The target is TsaE, a tRNA threonylcarbamoyladenosine biosynthesis protein from Neisseriaceae.

Target sequence: METVFLPDEAAAVQFARKWADCLTAPCVVYLLGDLGAGKTTFARGLLRGMGYDGAVKSPTYALVESYAFPDKTVHHFDLYRFSSPGEWDDAGLGELFASDSIGLIEWPQQGRGFVPAADLIFEFSVCGQGRNCTVSAQSETGKRSVDLWQN

Starting binder sequence: QEYDDITPAEMRLFRVQFRLFYRRYRRDPDRDAKIASLGGSPEEERELKDLIDRFDAADAAGRNVVYRELYRFERRHPDFAERAFRIFFPRPRR

Predicted structure:
């Protein structure tokens, strides 16, 4: 577990770009924090760091957006609007995951009991005009990614 | 012709997105009033309702056809489709 201070949006984007090189599919990533805490900024920075050049939207239109790369697919979920956790299974969201998938899940607690277990957790909180981000590995896959990021 | 370029992965994502909407729409007793409140044209409202009715009535093979037509509807009416989705997924209160 390690906490990083991100003084502004540029620092948050750069932090995300560094992490883009450390994630290997398959991987499940939880993004925790209140509204406006930096989750979507981090997800956008990750996608940019992986080489996505198009418009990156919050997945508010359909609760999930997908981004294809030559070696992986990133699925970005926002479960904030779930009214029950079972909506995950009812819509078949798990059908999107394959061996080349990275899942970025905002508000995973809204799908508790149905969303896949995390390999990595990023928790964002407001800290003055900046943000704190606490990174926790939850699996051997997560530990390898933290090791890559630290080295 | 441009609508025929959807990849299998894109169609799989669209089907998941439609099922999110459909589950809520089908169970909502106020669904007709909600659709009417979106400010869409009579054609947009009728076309969406007709497609959903066909989806309800179809078997699995028929639903594959209707998914493609729903995708084409979304491309023709992206703003209306977005509003229709959002009204069934309001932001929860704290």
């Amino acid at each position: 577990m390690e906490t990083v201070f991100l003084p502004d949006e540029a620092a948050a984007v750069q932090f995300a770009r560094k992490w883009a090189d450390c994630l290997t599919a398959p991987c499940v990533v939880y993004l925790l924090g209140d509204l406006g805490a930096g989750k979507t900024t981090f997800a956008r920075g990750l996608l940019r760091g992986m080489g996505y050049d198009g418009a990156v939207k919050s997945p508010t239109y359909a609760l999930v957006e997908s981004y294809a790369f030559p070696d992986k697919t990133v699925h970005h979920f926002d479960l904030y609007r779930f009214s029950s956790p079972g909506e995950w299974d009812d819509a078949g969201l798990g059908e999107l995951f394959a061996s080349d998938s990275i899942g970025l899940i905002e508000w995973p607690q809204q799908g508790r009991g149905f969303v896949p277990a995390a390999d990595l957790i990023f928790e964002f909180s407001v800290c003055g005009q900046g943000r704190n981000c606490t990174v926790s590995a939850q699996s051997e896959t997560g530990k390898r990614s933290v090791d890559l990021w630290q080295n | 012709q441009e609508y025929d370029d959807i990849t299998p992965a894109e169609m799989r994502l669209f089907r998941v997105q439609f099922r999110l909407f459909y589950r809520r729409y089908r169970r909502d007793p106020d669904r007709d009033a909600k659709i009417a409140s979106l400010g869409g044209s009579p054609e947009e409202e009728r076309e969406l309702k007709d497609l959903i009715d066909r989806f309800d009535a179809a078997d699995a093979a028929g639903r594959n056809v209707v998914y493609r037509e729903l995708y084409r509807f979304e491309r023709r009416h992206p703003d209306f489709a977005e509003r229709a989705f959002r009204i069934f997924f309001p932001r929860p209160r704290r």

All structures and binding effects here are predictions from scoring modelled interfaces, not measurements.

How does F89Y, in the binder's C-terminal loop, affect the bound state?

Prediction: It is destabilised, so Phe89 stays. Both rings lie against the target's Leu63 and Arg81, and both residues hydrogen-bond to Arg81 through their backbone. The added hydroxyl finds no partner on the target, but the contacts do not explain the loss.

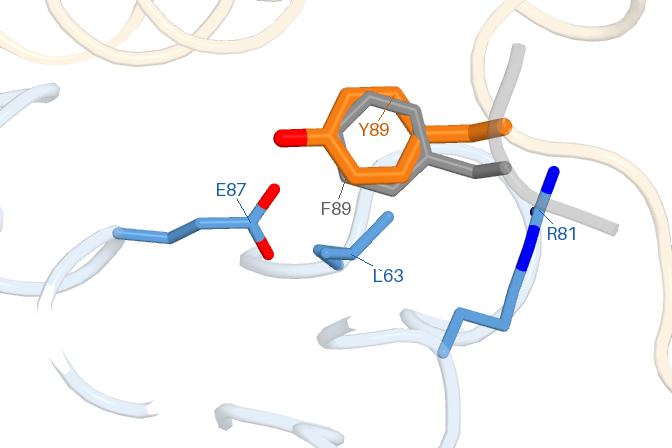
F89Y beside the target's Leu63, Arg81 and Glu87, with the old side chain gray, the new one orange and target residues blue. In every panel, a dashed line is a polar contact in that particular model; the text follows the consensus of the predictions, so the two can differ.

Does V16Y, in the binder's first helix, improve or spoil binding?

Prediction: It spoils it badly and is dropped. Val16 nestles against Leu93 and Leu96 on a target helix. With tyrosine the model cannot place the binder reliably, so the new contacts are unknown. The ring may be too large for this hydrophobic spot.

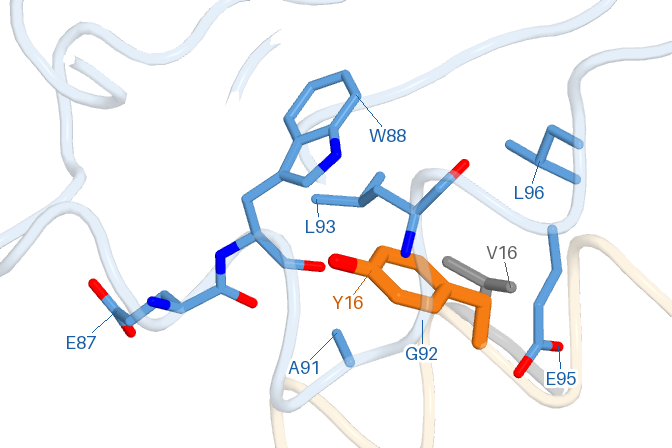
V16Y laid onto the earlier design's pose, near the target's Ala91, Leu93 and Leu96.

Does R19M, also in the first helix, gain or lose affinity?

Prediction: Neither; affinity is about the same, and Arg19 stays. Arginine touches the target's Ala91, hydrogen-bonds to its backbone and forms a salt bridge with Glu95. Methionine keeps only the nonpolar contact, while the binder's Leu20 reaches the target's Leu63. The polar links seem dispensable, at least with a long replacement.

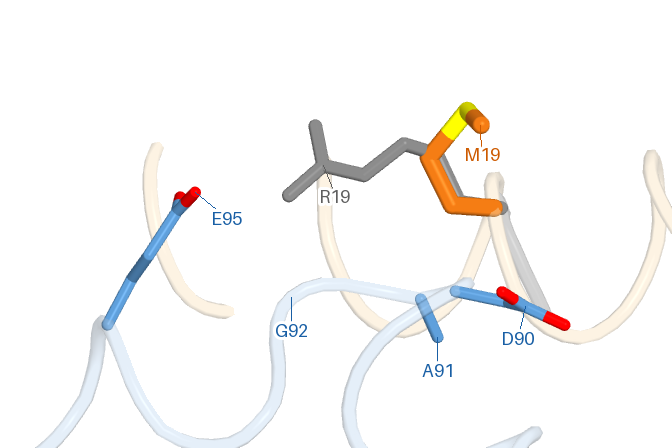
R19M near the target's Ala91 and Glu95.

What does L20V, one residue along, do to the bound state?

Prediction: It destabilises it, and Leu20 is kept. Leucine meets the target's Ala91 and Leu93, whereas valine meets Leu63 in a shifted pose. Hydrogen bonds from the binder's Arg24 and Phe89 to the target's Ser83 and Arg81, respectively, disappear. Leucine's extra reach probably helps seat the helix.

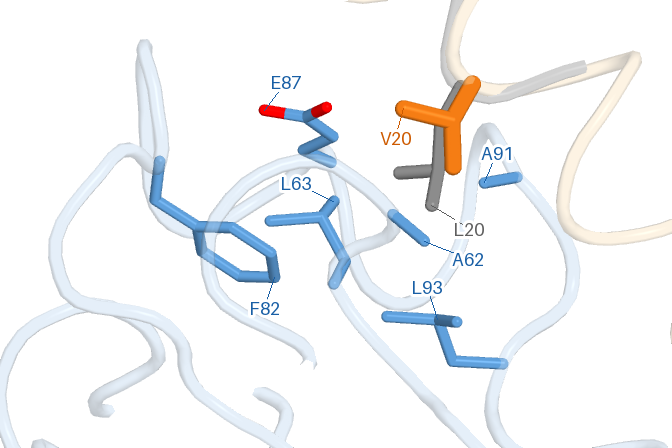
L20V among the target's Leu63, Ala91 and Leu93.

Is binding helped or harmed by R91D, in the binder's C-terminal loop?

Prediction: It is greatly helped, and this becomes the best design so far. Arg91 rests against the target's Tyr80 but brings its positive charge close to the target's Arg81. Aspartate keeps the Tyr80 contact and adds a hydrogen bond to it. Replacing repulsion with a favorable charge probably contributes. Elsewhere, the binder's Leu13 trades the target's Leu96 for Glu65, and Leu20 gains the target's Leu63.

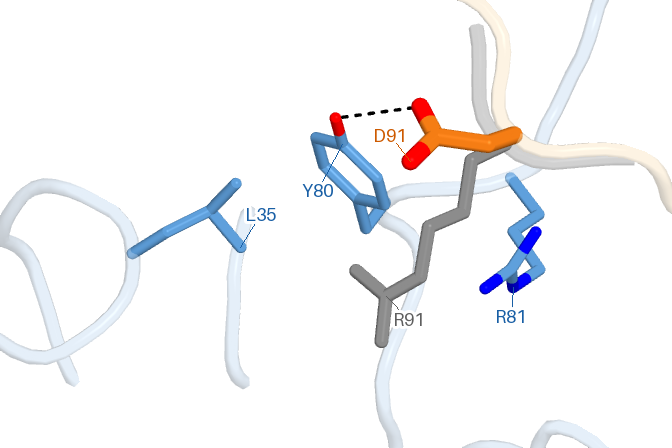
R91D with the target's Leu35, Tyr80 and Arg81.

With Asp91 in place, does the neighboring mutation P92E raise or lower affinity?

Prediction: It lowers it sharply and is discarded. Pro92 sits against the target's Tyr80 and Arg81, while glutamate only grazes Arg81. Negative charge is evidently not enough in this loop; proline's ring probably supplies both a contact surface and a constrained backbone.

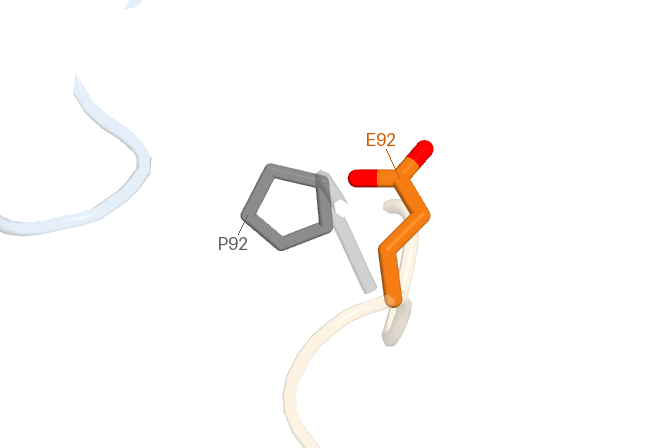
P92E with the old binder laid onto the new pose, and no target residue close enough to draw.

How would you describe the impact of R76E, in the binder's fourth helix?

Prediction: The bound state is essentially unaltered, so Arg76 remains. Neither side chain makes lasting contact with the target, which probably explains why the charge reversal matters so little. The binder's Arg23 gains a hydrogen bond to the backbone of the target's Asp90, without evident benefit.

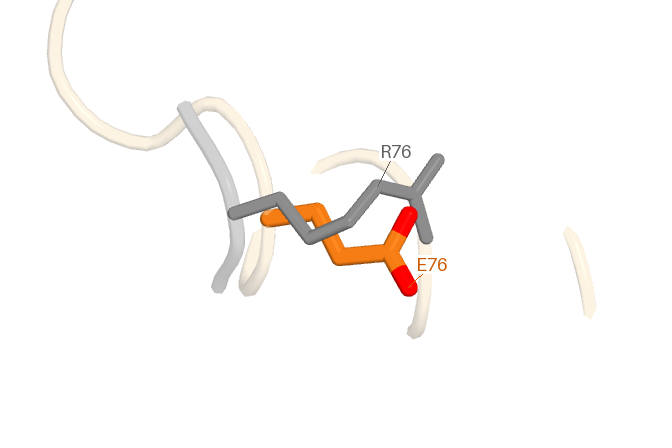
R76E, with no target residue near enough to be shown.

Does F85I, in the binder's fifth helix, tend to improve or spoil binding?

Prediction: It tends to spoil it, and Phe85 stays. The phenyl ring spans Tyr61, Ala62 and Leu63 on a target loop, but isoleucine reaches only Tyr61. Both are hydrophobic, so the ring's breadth is the likely advantage.

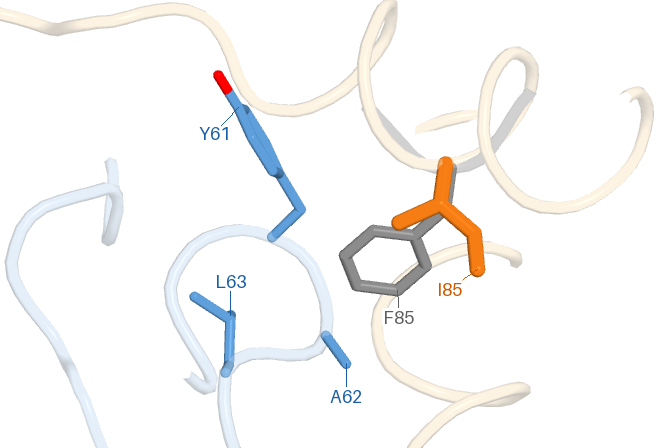
F85I against the target's Tyr61, Ala62 and Leu63.

Does the binder gain or lose affinity with D91Q?

Prediction: It loses a great deal, so Asp91 is retained. Glutamine gives up aspartate's contact and hydrogen bond with the target's Tyr80 and merely brushes Arg81. The pose moves, and the binder's Phe89 loses its backbone hydrogen bond to Arg81. Since neutral glutamine also avoids the original charge clash, aspartate's negative charge or shorter length appears valuable in itself.

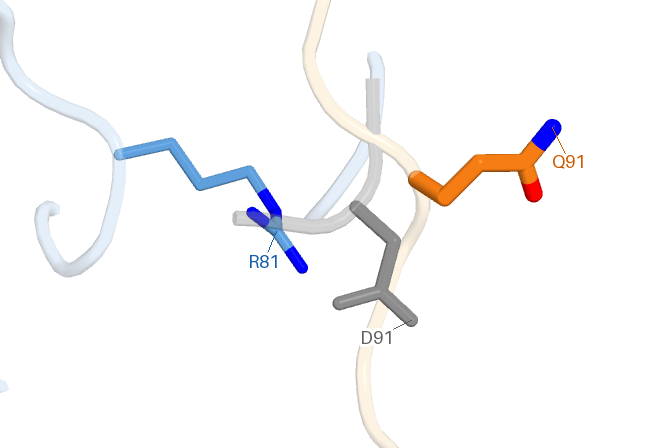
D91Q near the target's Arg81, with the old binder laid onto the new pose.

What happens to the bound state with Q17W, in the binder's first helix?

Prediction: It is strongly destabilised, and the mutation is dropped. Like glutamine, tryptophan touches the target's Ala62 and hydrogen-bonds to the backbone of Val64. The losses lie elsewhere: the binder's Phe89 no longer rests on the target's Arg81, and Asp91 loses its hydrogen bond to the target's Tyr80. The bulky ring may disturb the wider fit.

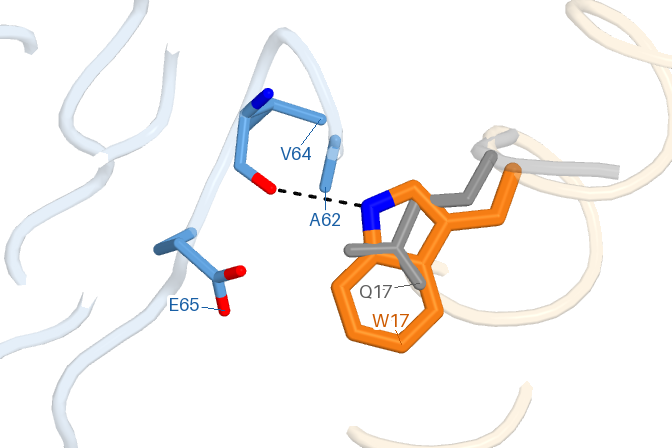
Q17W beside the target's Ala62, Val64 and Glu65.

Is binding better or worse with L13I, a helical turn earlier?

Prediction: It is much worse, so Leu13 stays. Leucine lies along Val64, Glu65 and Ser66 on a target strand, while isoleucine keeps only Ser66. These side chains are isomers, which points to shape: branching next to the backbone seems to fit poorly here.

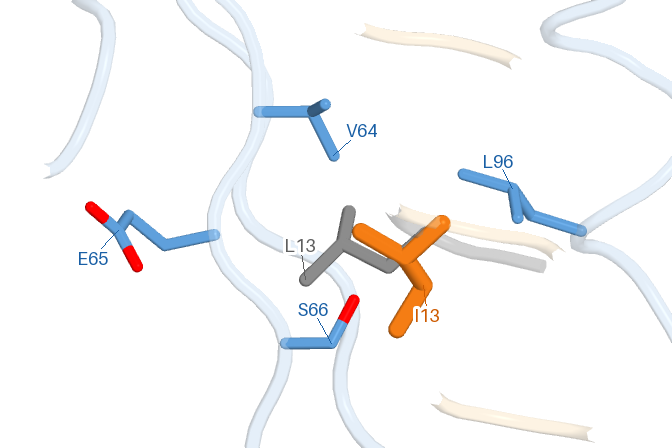
L13I near the target's Val64, Glu65, Ser66 and Leu96.

Which way does affinity move with P90G, in the binder's C-terminal loop?

Prediction: It falls steeply, and Pro90 is kept. In the best design so far, proline's backbone hydrogen-bonds to the target's Arg81. Glycine hardly meets that residue, and the binder's Phe89 also stops resting on it. Glycine could make the same backbone bond, so the likely problem is added flexibility.

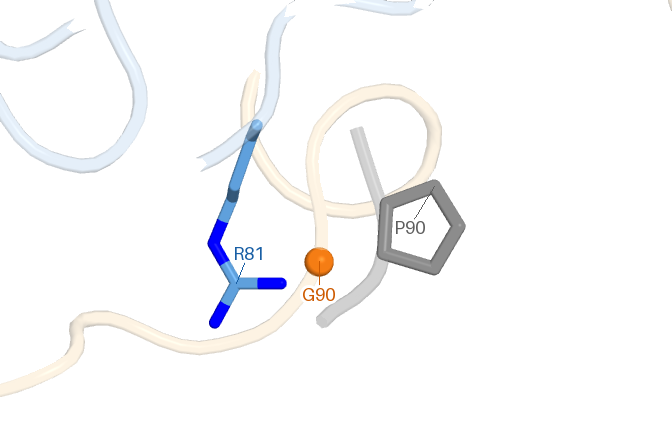
P90G beside the target's Arg81.

How does the bound state respond to Q17R, back in the first helix?

Prediction: It is destabilised, so Gln17 remains. Arginine touches the target's Ala62 and Val64 but loses glutamine's hydrogen bond to the Val64 backbone. Tryptophan kept that bond and fared worse still, so the site probably needs modest size as well as a hydrogen bond.

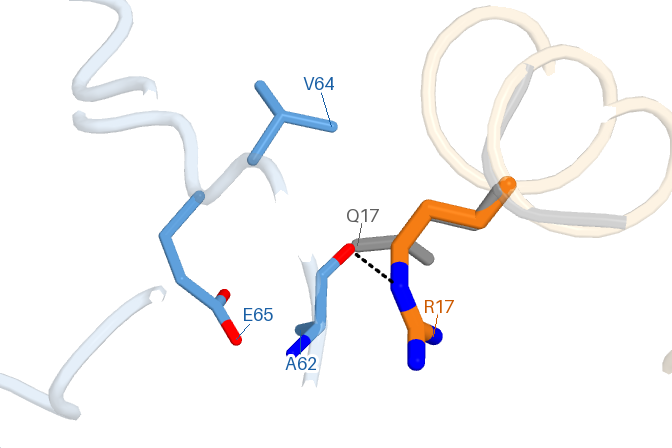
Q17R near the target's Ala62, Val64 and Glu65.

Does R93Y, near the binder's C-terminus, improve or impair binding?

Prediction: It impairs it and is set aside. Arg93 contacts the target's Leu35 and Tyr80 and hydrogen-bonds to the latter. Tyrosine only leans on Tyr80. A long, flexible side chain seems better able to bridge these target loops, and positive charge may suit the target's nearby Asp34.

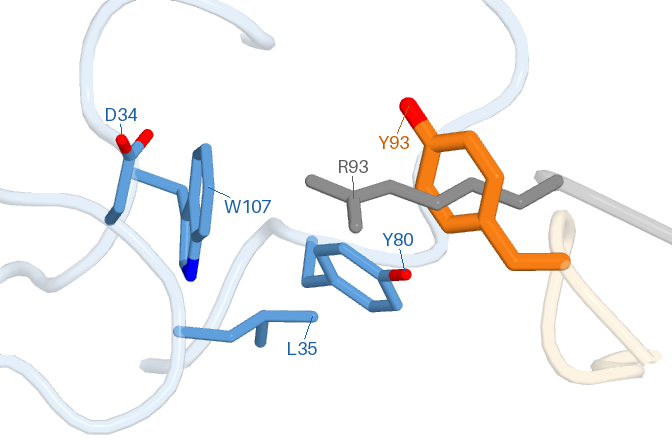
R93Y among the target's Asp34, Leu35, Tyr80 and Trp107.

Does R19V, in the first helix, add or cost affinity?

Prediction: It costs a lot, and Arg19 stays. Valine touches the target's Ala91 but loses the backbone hydrogen bond and the Glu95 salt bridge. The binder's Pro90 also loses its bond to the target's Arg81. Methionine shed the same local links harmlessly in an earlier round, before R91D, so valine's short, branched shape, less suited to a helix, is the likelier cause.

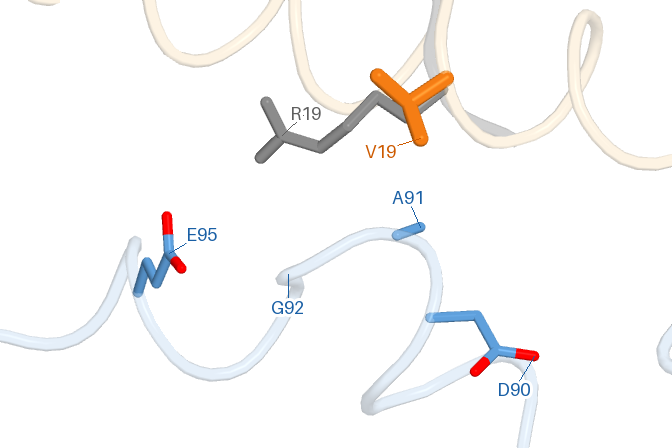
R19V with the target's Asp90, Ala91 and Glu95.

What is the effect on the bound state of R23N, further along that helix?

Prediction: It is stabilised, making this the best design so far. Arg23 lies against the target's Asp90, though its original salt bridge is absent by this round. Asparagine instead hydrogen-bonds to the Asp90 backbone. Its compact amide may fit better, since a similar bond from arginine brought no gain in the R76E round.

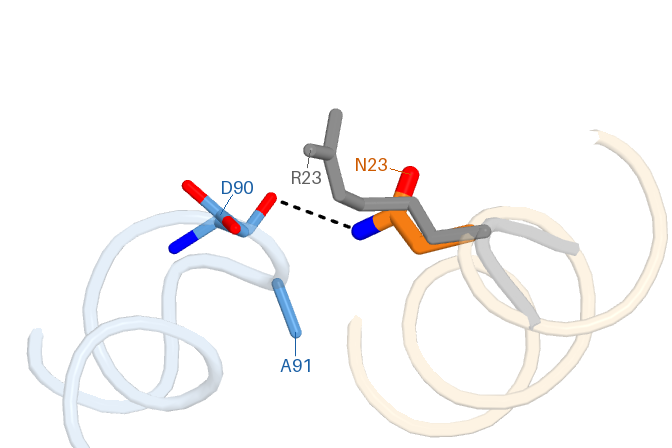
R23N beside the target's Asp90 and Ala91.

With Asn23 carried forward, does L13H strengthen or weaken binding?

Prediction: It weakens it, and Leu13 is kept. Leucine now touches the target's Val64, Ser66 and Leu96. Histidine loses Ser66, keeps the others and hydrogen-bonds to the Val64 backbone, while the binder's Gln17 gains a bond to the backbone of the target's Ala62. These additions apparently cannot replace leucine's hydrophobic fit.

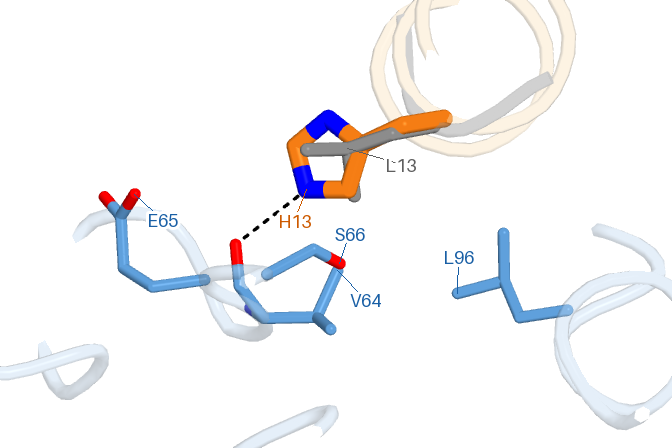
L13H with the target's Val64, Ser66 and Leu96.

The best design overall carries R23N+R91D and is predicted to bind far better than the starting binder, with a confidently modelled interface.

Final binder sequence: QEYDDITPAEMRLFRVQFRLFYNRYRRDPDRDAKIASLGGSPEEERELKDLIDRFDAADAAGRNVVYRELYRFERRHPDFAERAFRIFFPDPRR

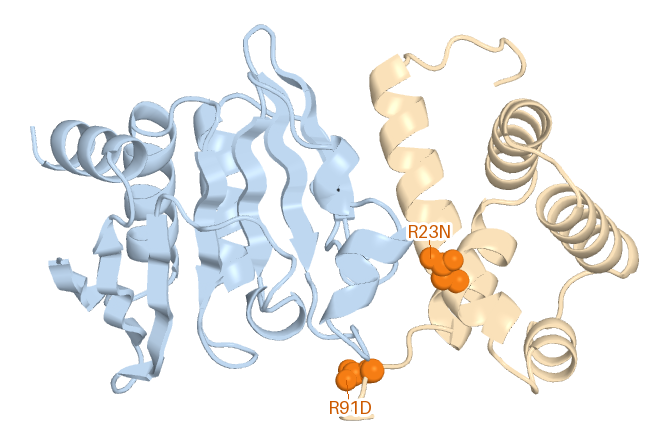
The whole final complex, with the target pale blue, the binder pale orange and the side chains changed by R23N+R91D as orange spheres.

So what does this target want from a binder?

The predictions favor a first helix with closely fitted hydrophobic residues: Leu13 against the target's Val64, Ser66 and Leu96, Val16 against Leu93 and Leu96, and Leu20 against Leu63, Ala91 and Leu93. Modest amides, the binder's Gln17 and Asn23, suit the target's backbone at Val64 and Asp90. Position 19 favors a long side chain, arginine or methionine. The binder's Arg24 and Arg27 form modelled salt bridges with the target's Glu87 and Asp90, though neither was varied.

Toward the C-terminus, the models favor phenylalanines at binder positions 85 and 89 around the target's Leu63, and prolines at 90 and 92 beside its Arg81. They prefer aspartate at 91 against the target's Tyr80, although that hydrogen bond is absent from the final model. Arginine suits 93, where it finally pairs with the target's Asp34.

The predictions argue against bulky residues at binder positions 16 and 17, branching next to the backbone at 13, 19, 20 and 85, polar rings at 13 and 89, loss of either loop proline, and positive charge at 91 beside the target's Arg81.